# Reshaping a nanobody's binding loops, edit by edit

Target: 4-oxalocrotonate tautomerase domain-containing protein, from Bacteria, numbered sequentially: MPVFQAHLPADRFTSEQKRALGAALPQALNDALGIPAEDQFVTINTHSPDELFLDPSYGDVQRTQDAVIITVLFTAERPLADKRALVQAIAENASVALGIGENDVFIALVPVPRENFSFGHGRLQLAPDVPLA

Starting design: a nanobody, also numbered sequentially: QVQLVESGGGLVQAGGSLRLSCAASGFTLNKYLVGWYRQAPGKEREFVAAIYFKFGVTYYADSVKGRFTISRDNAKNTVYLQMNSLKPEDTAVYYCAVRRRKSSGWLEGIDYWGQGTQVTVSS

Predicted structure:
Amino acid sequence: MPVFQAHLPADRFTSEQKRALGAALPQALNDALGIPAEDQFVTINTHSPDELFLDPSYGDVQRTQDAVIITVLFTAERPLADKRALVQAIAENASVALGIGENDVFIALVPVPRENFSFGHGRLQLAPDVPLA
Amino acid sequence: QVQLVESGGGLVQAGGSLRLSCAASGFTLNKYLVGWYRQAPGKEREFVAAIYFKFGVTYYADSVKGRFTISRDNAKNTVYLQMNSLKPEDTAVYYCAVRRRKSSGWLEGIDYWGQGTQVTVSS
């Protein structure tokens, strides 16, 4: 159910690495939280040098030209320990898939209420469908 | 000690099958792209197939697509190459190799090579 949005520099990663990243991000949910890797949504976006700007040293983390941003839309009910486990798993799995250091993996976790996902048909499938009698 | 050990090679008639194994010791394959490569006498080493061990995503050279299948066993820290419909041109020494860092080609950036196992396909 979480949605992953990966932003990569253009021309620095192969199609094979992007396919691996598409599998790696859902696997991080399983690694960290025991959530099945199936039924997940991933977008992988590439940007020219004029469209992706990642600070080379913000927060005392040194970044190379291979640096990426991964945004995760996920439910707001998760405790801090789960968030810590998830960012560790994402950093590790993206590092393996793309062949980059974990220093180059910038992650934002964006909390979304469960009822704010529409899977299709203009419906909120995780909201109550039937009113109380 | 870090090692990759190939096994399962041998002599087989054309149209036959073999299953190669690559077992890693001294390290886990979970962080690697694991590949099979081959080298025939007098030729350069070439890419055959690869798998991201942790993610199960696979890749094949055009010459083996539909005939060879790469797979893994996480519990045994092992990668397999099932080779079906073998042809005499598949005769080569087959090598297992691993790579962690990105590179521009299949043969670049290899961290460890196995010793190789001979596959001979007779007509």

Every structure and every outcome described here is computed; nothing has been measured in the laboratory.

## Y52F + V57I + R101F

The first design changes three binder residues. In CDR2, Y52 packs against the target's A20 and A97 and hydrogen-bonds to the backbone of A97, while V57 lies against the target's R19. In CDR3, R101 has only slight contact with the target's G99, I100 and G101. The edits remove a hydroxyl, enlarge an aliphatic side chain and replace a charged residue with an aromatic one.

Predicted binding is essentially unchanged, so the starting design remains the reference. F52 keeps its packing but loses the hydrogen bond, I57 reaches A23 as well as R19, and F101 packs on G99 and I100. Perhaps the added nonpolar contact offsets the lost hydrogen bond, though the edits are not separated here.

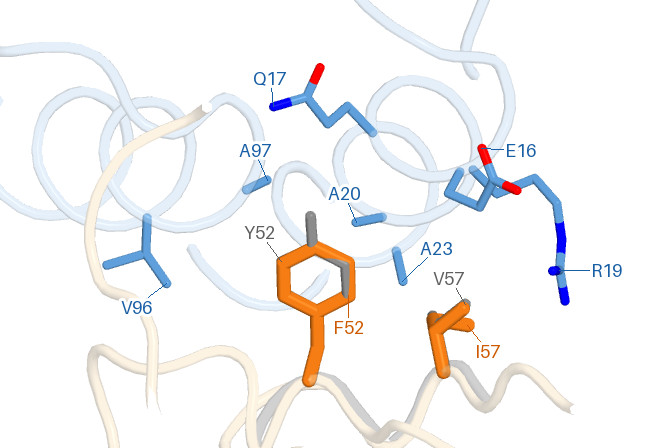
Y52F and V57I near the target's E16, R19, A20 and A97, with the old side chains in gray, the new ones in orange and the target's residues in blue. Only one of the repeated predictions is pictured each time, with dashes for its possible hydrogen bonds; a bond that most other predictions lack is treated as absent in the text.

## N30Q + Y59F

N30, in CDR1, only grazes the target's V96. Y59, in CDR2, packs on the target's E16 and hydrogen-bonds to its backbone. N30Q lengthens a polar side chain; Y59F keeps the ring but removes the hydroxyl.

By the model, this design is more likely to bind, and both edits are carried forward. Q30 still makes only marginal contact with V96. F59 gives up the hydrogen bond but packs on R19 as well as E16. That wider packing may help, but the gain belongs to the pair.

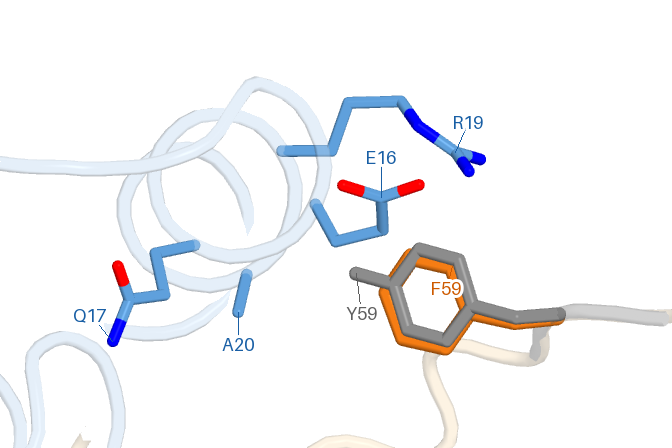
Y59F beside the target's E16, Q17, R19 and A20.

## K102R

K102, in CDR3, is heavily engaged. It forms a salt bridge with the target's D66, hydrogen-bonds to the backbone of R12, packs on F13, D66 and G99, and shares a backbone-to-backbone hydrogen bond with G99. It also sits near the like charge of R12. K102R preserves the positive charge in a larger, differently shaped group.

The modelled interface deteriorates, and K102 stays in the reference. R102 retains the salt bridge and the hydrogen bond to R12's backbone, but its contacts with G99 disappear and it packs on Q17 instead. Elsewhere, the binder's Y52 loses its packing on A97. Charge alone, it seems, does not replace lysine's fit.

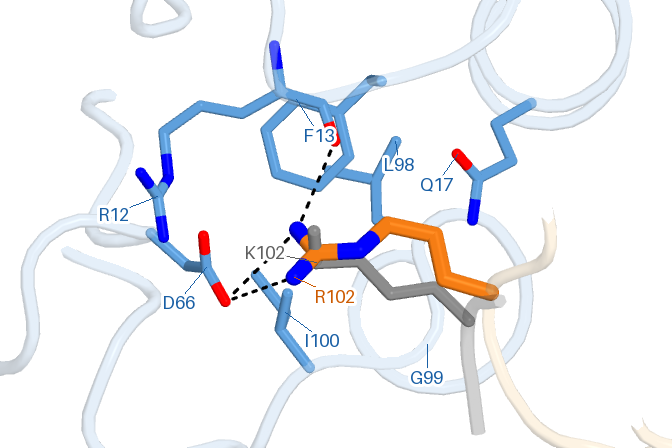
K102R among the target's R12, F13, Q17, D66 and G99.

## F55H + R100Y

F55, in CDR2, rests against the target's A24, Q27, N93, V96 and A97, a largely nonpolar patch. R100, in CDR3, lightly touches S95, V96 and G99. F55H substitutes a smaller, more polar ring, and R100Y exchanges a positive charge for an aromatic side chain.

This design scores far below the reference, which is retained. The model gives no dependable placement for either new side chain, so no new contacts can be described. Histidine's polarity may suit the alanine-rich patch poorly, but R100Y could also contribute to the loss.

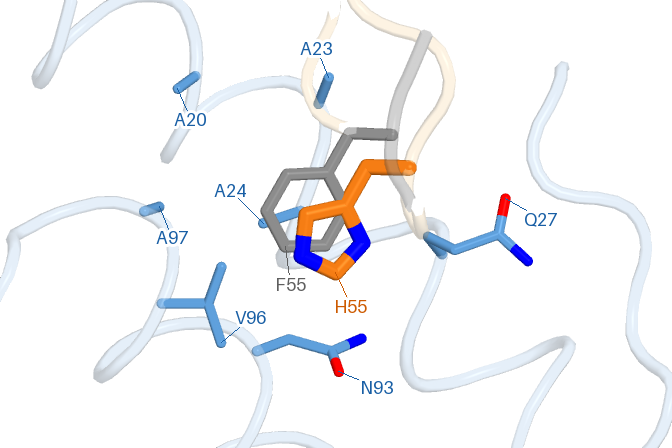
F55H near the target's A20, A24, N93, V96 and A97.

## K31M + F59Y

K31, in CDR1, packs on the target's V96. F59, in CDR2, packs on E16 and R19. K31M removes a positive charge while keeping a long side chain; F59Y restores the hydroxyl found at this position in the starting design.

The pair is expected to reduce affinity, and neither edit is kept. With no reliable pose, the new contacts are unknown. Methionine can still pack but cannot offer lysine's charge, and tyrosine brings back a polar group; the result does not show which matters more.

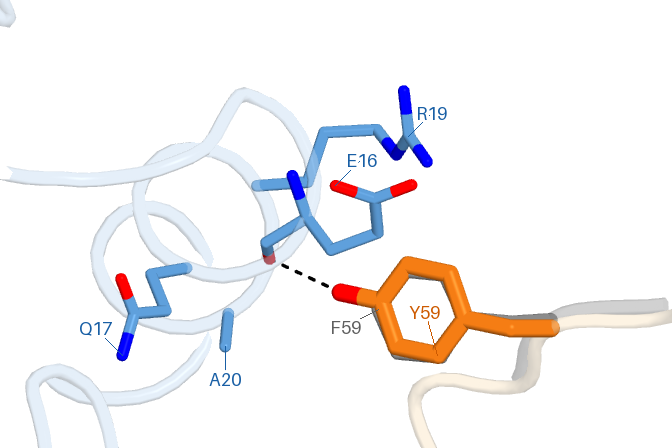
F59Y beside the target's E16, Q17, R19 and A20.

## F59V

The same CDR2 position now changes alone. F59 packs on the target's E16 and R19, and valine replaces its broad aromatic ring with a small, branched, nonpolar side chain.

Predicted binding is much stronger, and V59 enters the reference. V59 itself touches only E16, giving up R19. Nearby, the binder's Y52 gains packing on Q17 but loses its hydrogen bond to the backbone of A97. Direct contacts alone do not account for so large a gain; one possibility is that the smaller side chain leaves room for its neighbours to settle differently.

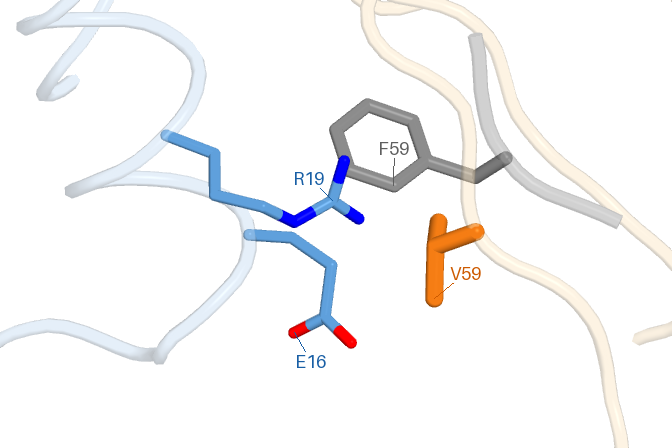
F59V beside the target's E16 and R19.

## Y52M

Y52, in CDR2, now packs on the target's E16, Q17, A20 and A97. Y52M swaps its aromatic ring for a flexible, unbranched side chain that is still largely nonpolar.

The model predicts far weaker binding, so Y52 stays. M52 keeps its contact with A20 but loses those with E16, Q17 and A97. The likely reason is the loss of the ring's broad surface, which a narrower side chain does not replace.

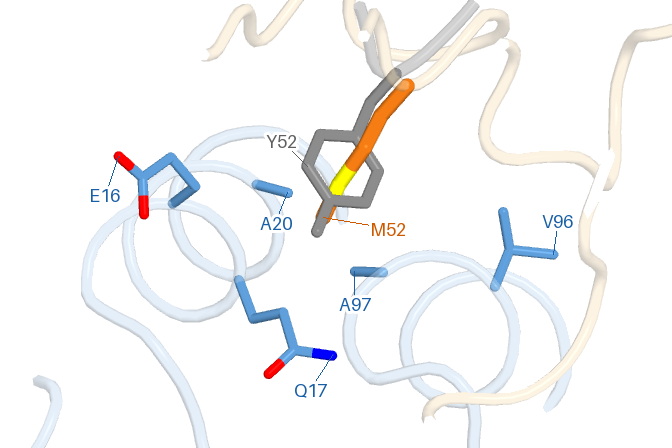
Y52M near the target's E16, Q17, A20 and A97.

## Y52F

At the same position, phenylalanine tests a smaller change: the ring remains and only the hydroxyl goes. The reference Y52 packs on the target's E16, Q17, A20 and A97, and no longer hydrogen-bonds to A97's backbone.

This design scores above the reference, and F52 is carried forward. It still packs on E16, Q17 and A20, though not on A97. With the hydrogen bond already absent, removing the hydroxyl probably costs little here, whereas in the first design the same edit gave up that bond.

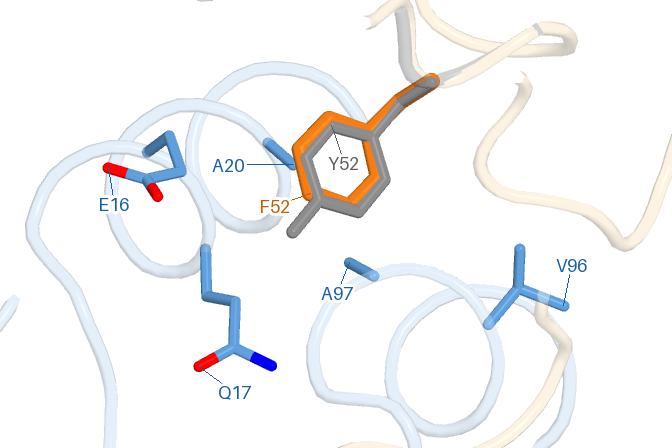
Y52F near the target's E16, Q17, A20 and A97.

## V57I + R101F + S103A

V57, in CDR2, packs on the target's R19 and A20. In CDR3, R101 hydrogen-bonds to the backbone of G99 and packs on I100, while S103 has no steady contact with the target. The edits add aliphatic bulk, exchange a charge for an aromatic ring and remove a small hydroxyl.

The modelled interface improves, and all three edits join the reference. I57 keeps the contacts with R19 and A20, F101 packs on both G99 and I100, and A103 still makes no steady contact. Greater nonpolar packing is a plausible source of the gain, but it cannot be assigned to one edit.

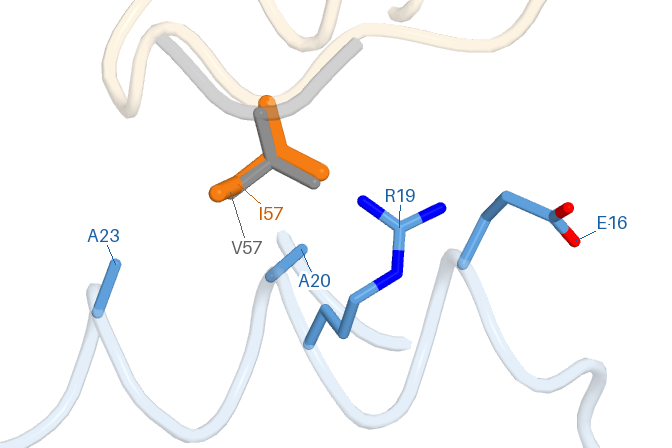
V57I beside the target's E16, R19, A20 and A23.

## F55R + I57L + F101Y

F55 now packs on the target's A23, A24, N93, V96 and A97. I57 lies against R19 and A20, and F101 against G99 and I100. F55R introduces a long, charged side chain, I57L moves the branching of an aliphatic one, and F101Y adds a hydroxyl to a ring.

By the model, this design is far less likely to bind, and the reference stands. Its pose is too uncertain to yield new contacts. Placing a charge against the alanines may be costly, but the other two edits cannot be excluded.

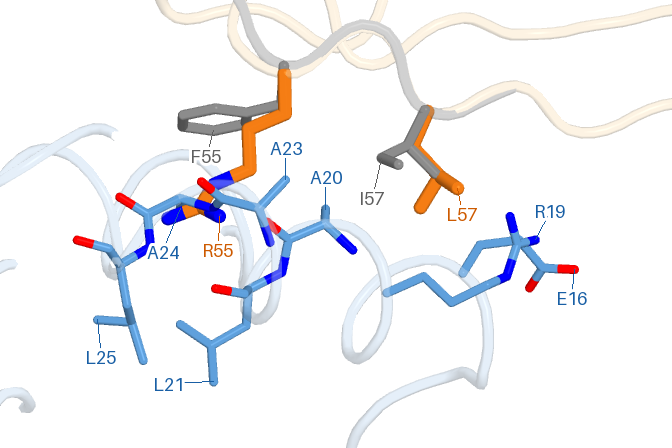
F55R and I57L laid onto the earlier design's pose, near the target's E16, R19, A20, A23 and A24.

## K54N + F55I

Both edits lie in CDR2. K54 forms a salt bridge with the target's D31 and hydrogen-bonds to N93; its neighbour F55 packs on A23, A24, N93, V96 and A97. K54N leaves a shorter, uncharged side chain, and F55I replaces an aromatic ring with an aliphatic group.

The pair is expected to reduce affinity sharply, and neither edit is adopted. No trustworthy arrangement of the new side chains emerges. Asparagine cannot form the salt bridge and isoleucine lacks the flat ring, so either change, or both, may be responsible.

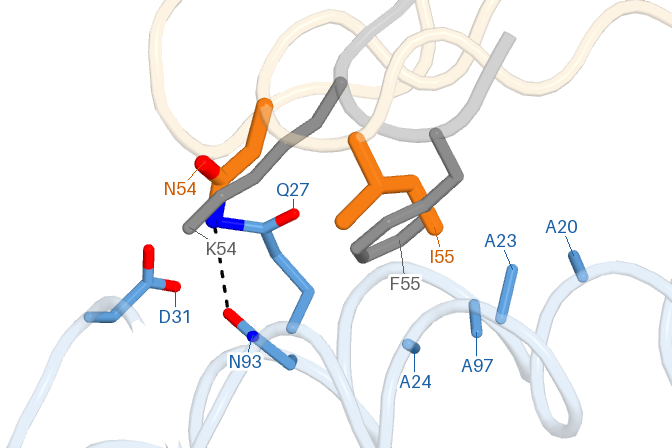
K54N and F55I near the target's A23, A24, D31, N93 and A97.

## R100L

R100, in CDR3, is now more closely engaged than in the starting design: it hydrogen-bonds to the target's S95, both backbone and side chain, and packs on V96. R100L replaces this long, charged residue with a shorter, nonpolar one.

Predicted binding becomes much weaker, and R100 is retained. The model does not settle on a pose for L100. Leucine could still pack against V96, but its side chain cannot form hydrogen bonds, so losing those to S95 is a reasonable explanation.

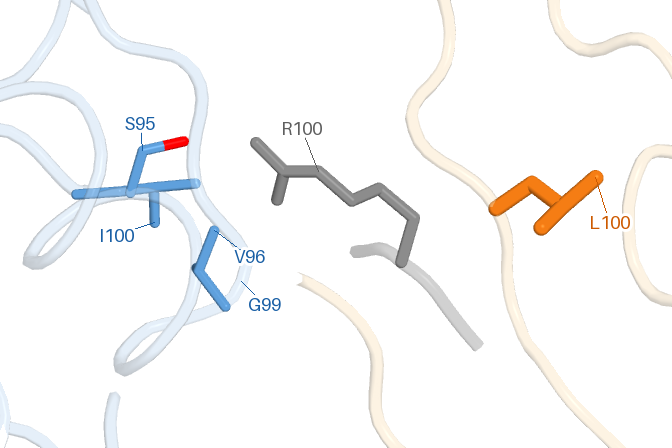
R100L laid onto the earlier design's pose, near the target's S95, V96, G99 and I100.

## K54V + I57W

K54 again contributes its salt bridge with the target's D31 and hydrogen bond to N93, while I57 packs on R19 and A20. K54V removes the charge and shortens the side chain; I57W installs a much larger aromatic one.

The modelled interface deteriorates severely, and the reference is unchanged. New contacts cannot be read with confidence. Valine cannot pair with D31, and tryptophan may be too bulky beside A20, but the two effects remain entangled.

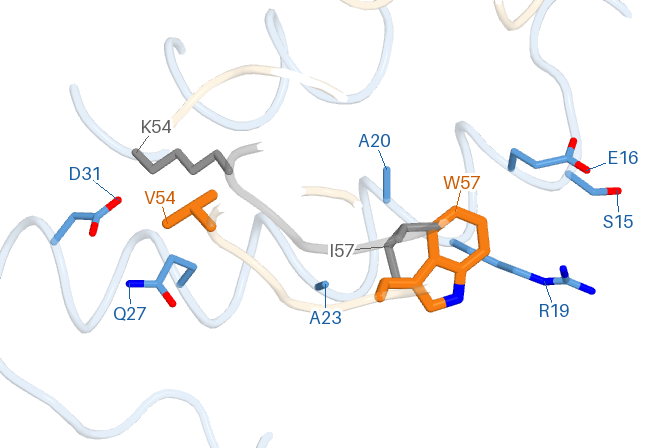
K54V and I57W near the target's E16, R19, A20, A23 and D31.

## F55Q

Here F55 changes alone. Its ring packs on the target's A23, A24, N93, V96 and A97; glutamine is polar, uncharged and not aromatic.

The design scores far below the reference, so F55 stays. Q55 has no confidently modelled position. Because nothing else changes, the predicted loss can be traced to this substitution, probably because a polar chain is a poor substitute for a nonpolar ring against the alanines and V96.

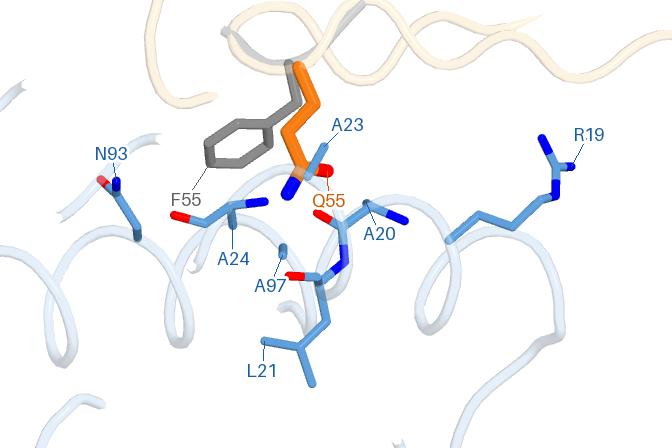
F55Q laid onto the earlier design's pose, near the target's A20, A23, A24, N93 and A97.

## I57L + F101R + K102E

I57 packs on the target's R19 and A20, and F101 on G99 and I100. K102 holds its salt bridge with D66, its hydrogen bonds to the backbones of R12 and G99, and its packing on F13, D66, G99 and I100. The edits alter an aliphatic shape, return arginine to position 101 and reverse the charge at 102.

Binding is predicted to be far weaker, and none of the edits is kept. The new contacts remain unresolved. A glutamate at 102 would lose the attraction to D66 and meet like charge there, a likely handicap, though not one isolated from the other edits.

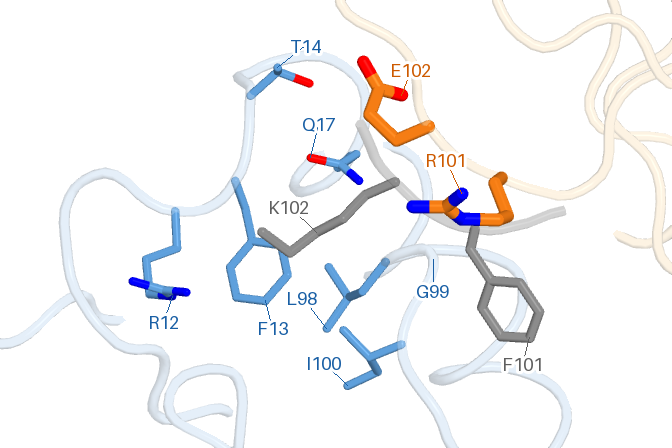
F101R and K102E near the target's R12, F13, Q17, G99 and I100.

## F52R

F52, in CDR2, packs on the target's E16, Q17 and A20. F52R exchanges its nonpolar ring for a long, positively charged side chain.

By the model, binding is far less likely, and F52 remains. R52 cannot be placed reliably. Arginine could in principle attract the negative E16, yet any such benefit evidently does not rescue the design; losing the aromatic packing is the simpler inference.

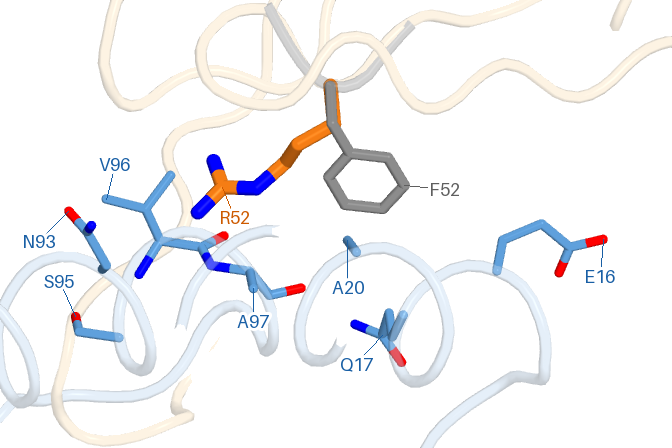
F52R laid onto the earlier design's pose, near the target's E16, Q17, A20 and A97.

## Q30P

Q30, in CDR1, just brushes the target's V96. Q30P replaces its flexible polar side chain with proline, whose ring restricts the backbone.

This edit is expected to reduce affinity greatly, and Q30 is kept. No secure contacts can be assigned to P30. The slight contact lost cannot explain the size of the drop; a disturbed loop shape is possible, given proline's rigidity.

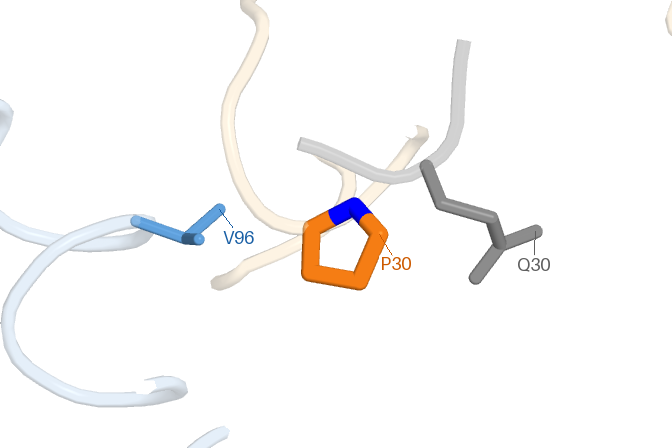
Q30P laid onto the earlier design's pose, near the target's V96.

## The overall best design

The best design is the reference left after Q30P. Relative to the start it carries N30Q + Y52F + V57I + Y59V + R101F + S103A, and its predicted binding is far stronger.

Final design: QVQLVESGGGLVQAGGSLRLSCAASGFTLQKYLVGWYRQAPGKEREFVAAIFFKFGITVYADSVKGRFTISRDNAKNTVYLQMNSLKPEDTAVYYCAVRRFKASGWLEGIDYWGQGTQVTVSS

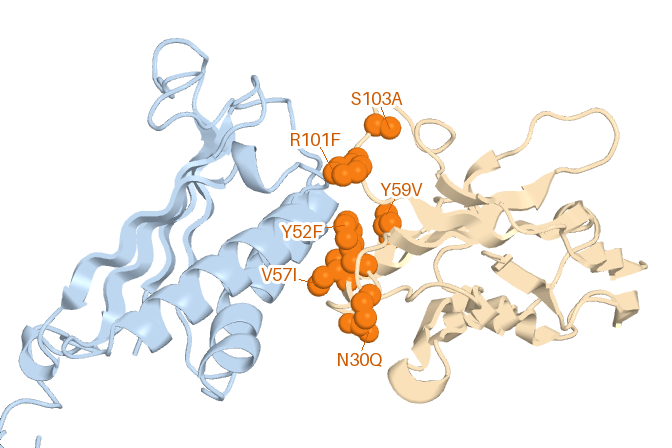
The whole final complex, with the target in pale blue, the binder in pale orange and the side chains that differ from the start shown as orange spheres.

## What this target wants from a binder

The predictions favor a CDR2 that presents nonpolar surface to the target's helices, with a lysine at its edge. Position 55 is the clearest case: phenylalanine packs among A23, A24, N93, V96 and A97, and glutamine alone is enough to spoil the prediction. Histidine, arginine and isoleucine also accompany large losses, but always with other edits. Position 52 needs an aromatic ring over E16, Q17 and A20. Phenylalanine is preferred to tyrosine once V59 is present, while methionine and arginine are poor choices.

Position 59 favors small, nonpolar valine over phenylalanine. Isoleucine serves well at 57, although its benefit is never isolated, and leucine and tryptophan there appear only in unsuccessful combinations. K54 pairs with D31 and N93, and both designs that remove it fare badly, each with a second edit.

In CDR3, K102 should stay lysine: even arginine weakens the prediction. It answers D66 while reaching the backbones of R12 and G99. R100 is best kept for its hydrogen bonds to S95, and F101 offers a ring to G99 and I100, though its own contribution is unresolved. In CDR1, K31 packs on V96 and, in the final model, forms a salt bridge with E92; its replacement was tried only alongside F59Y. Proline at 30 is best avoided, even though that position hardly meets the target.

The broad lesson is to match aromatic and aliphatic groups to the alanine-rich helices, to keep positive charges where D31, D66 and E92 can answer them, and to avoid placing polar or charged side chains where a ring now packs.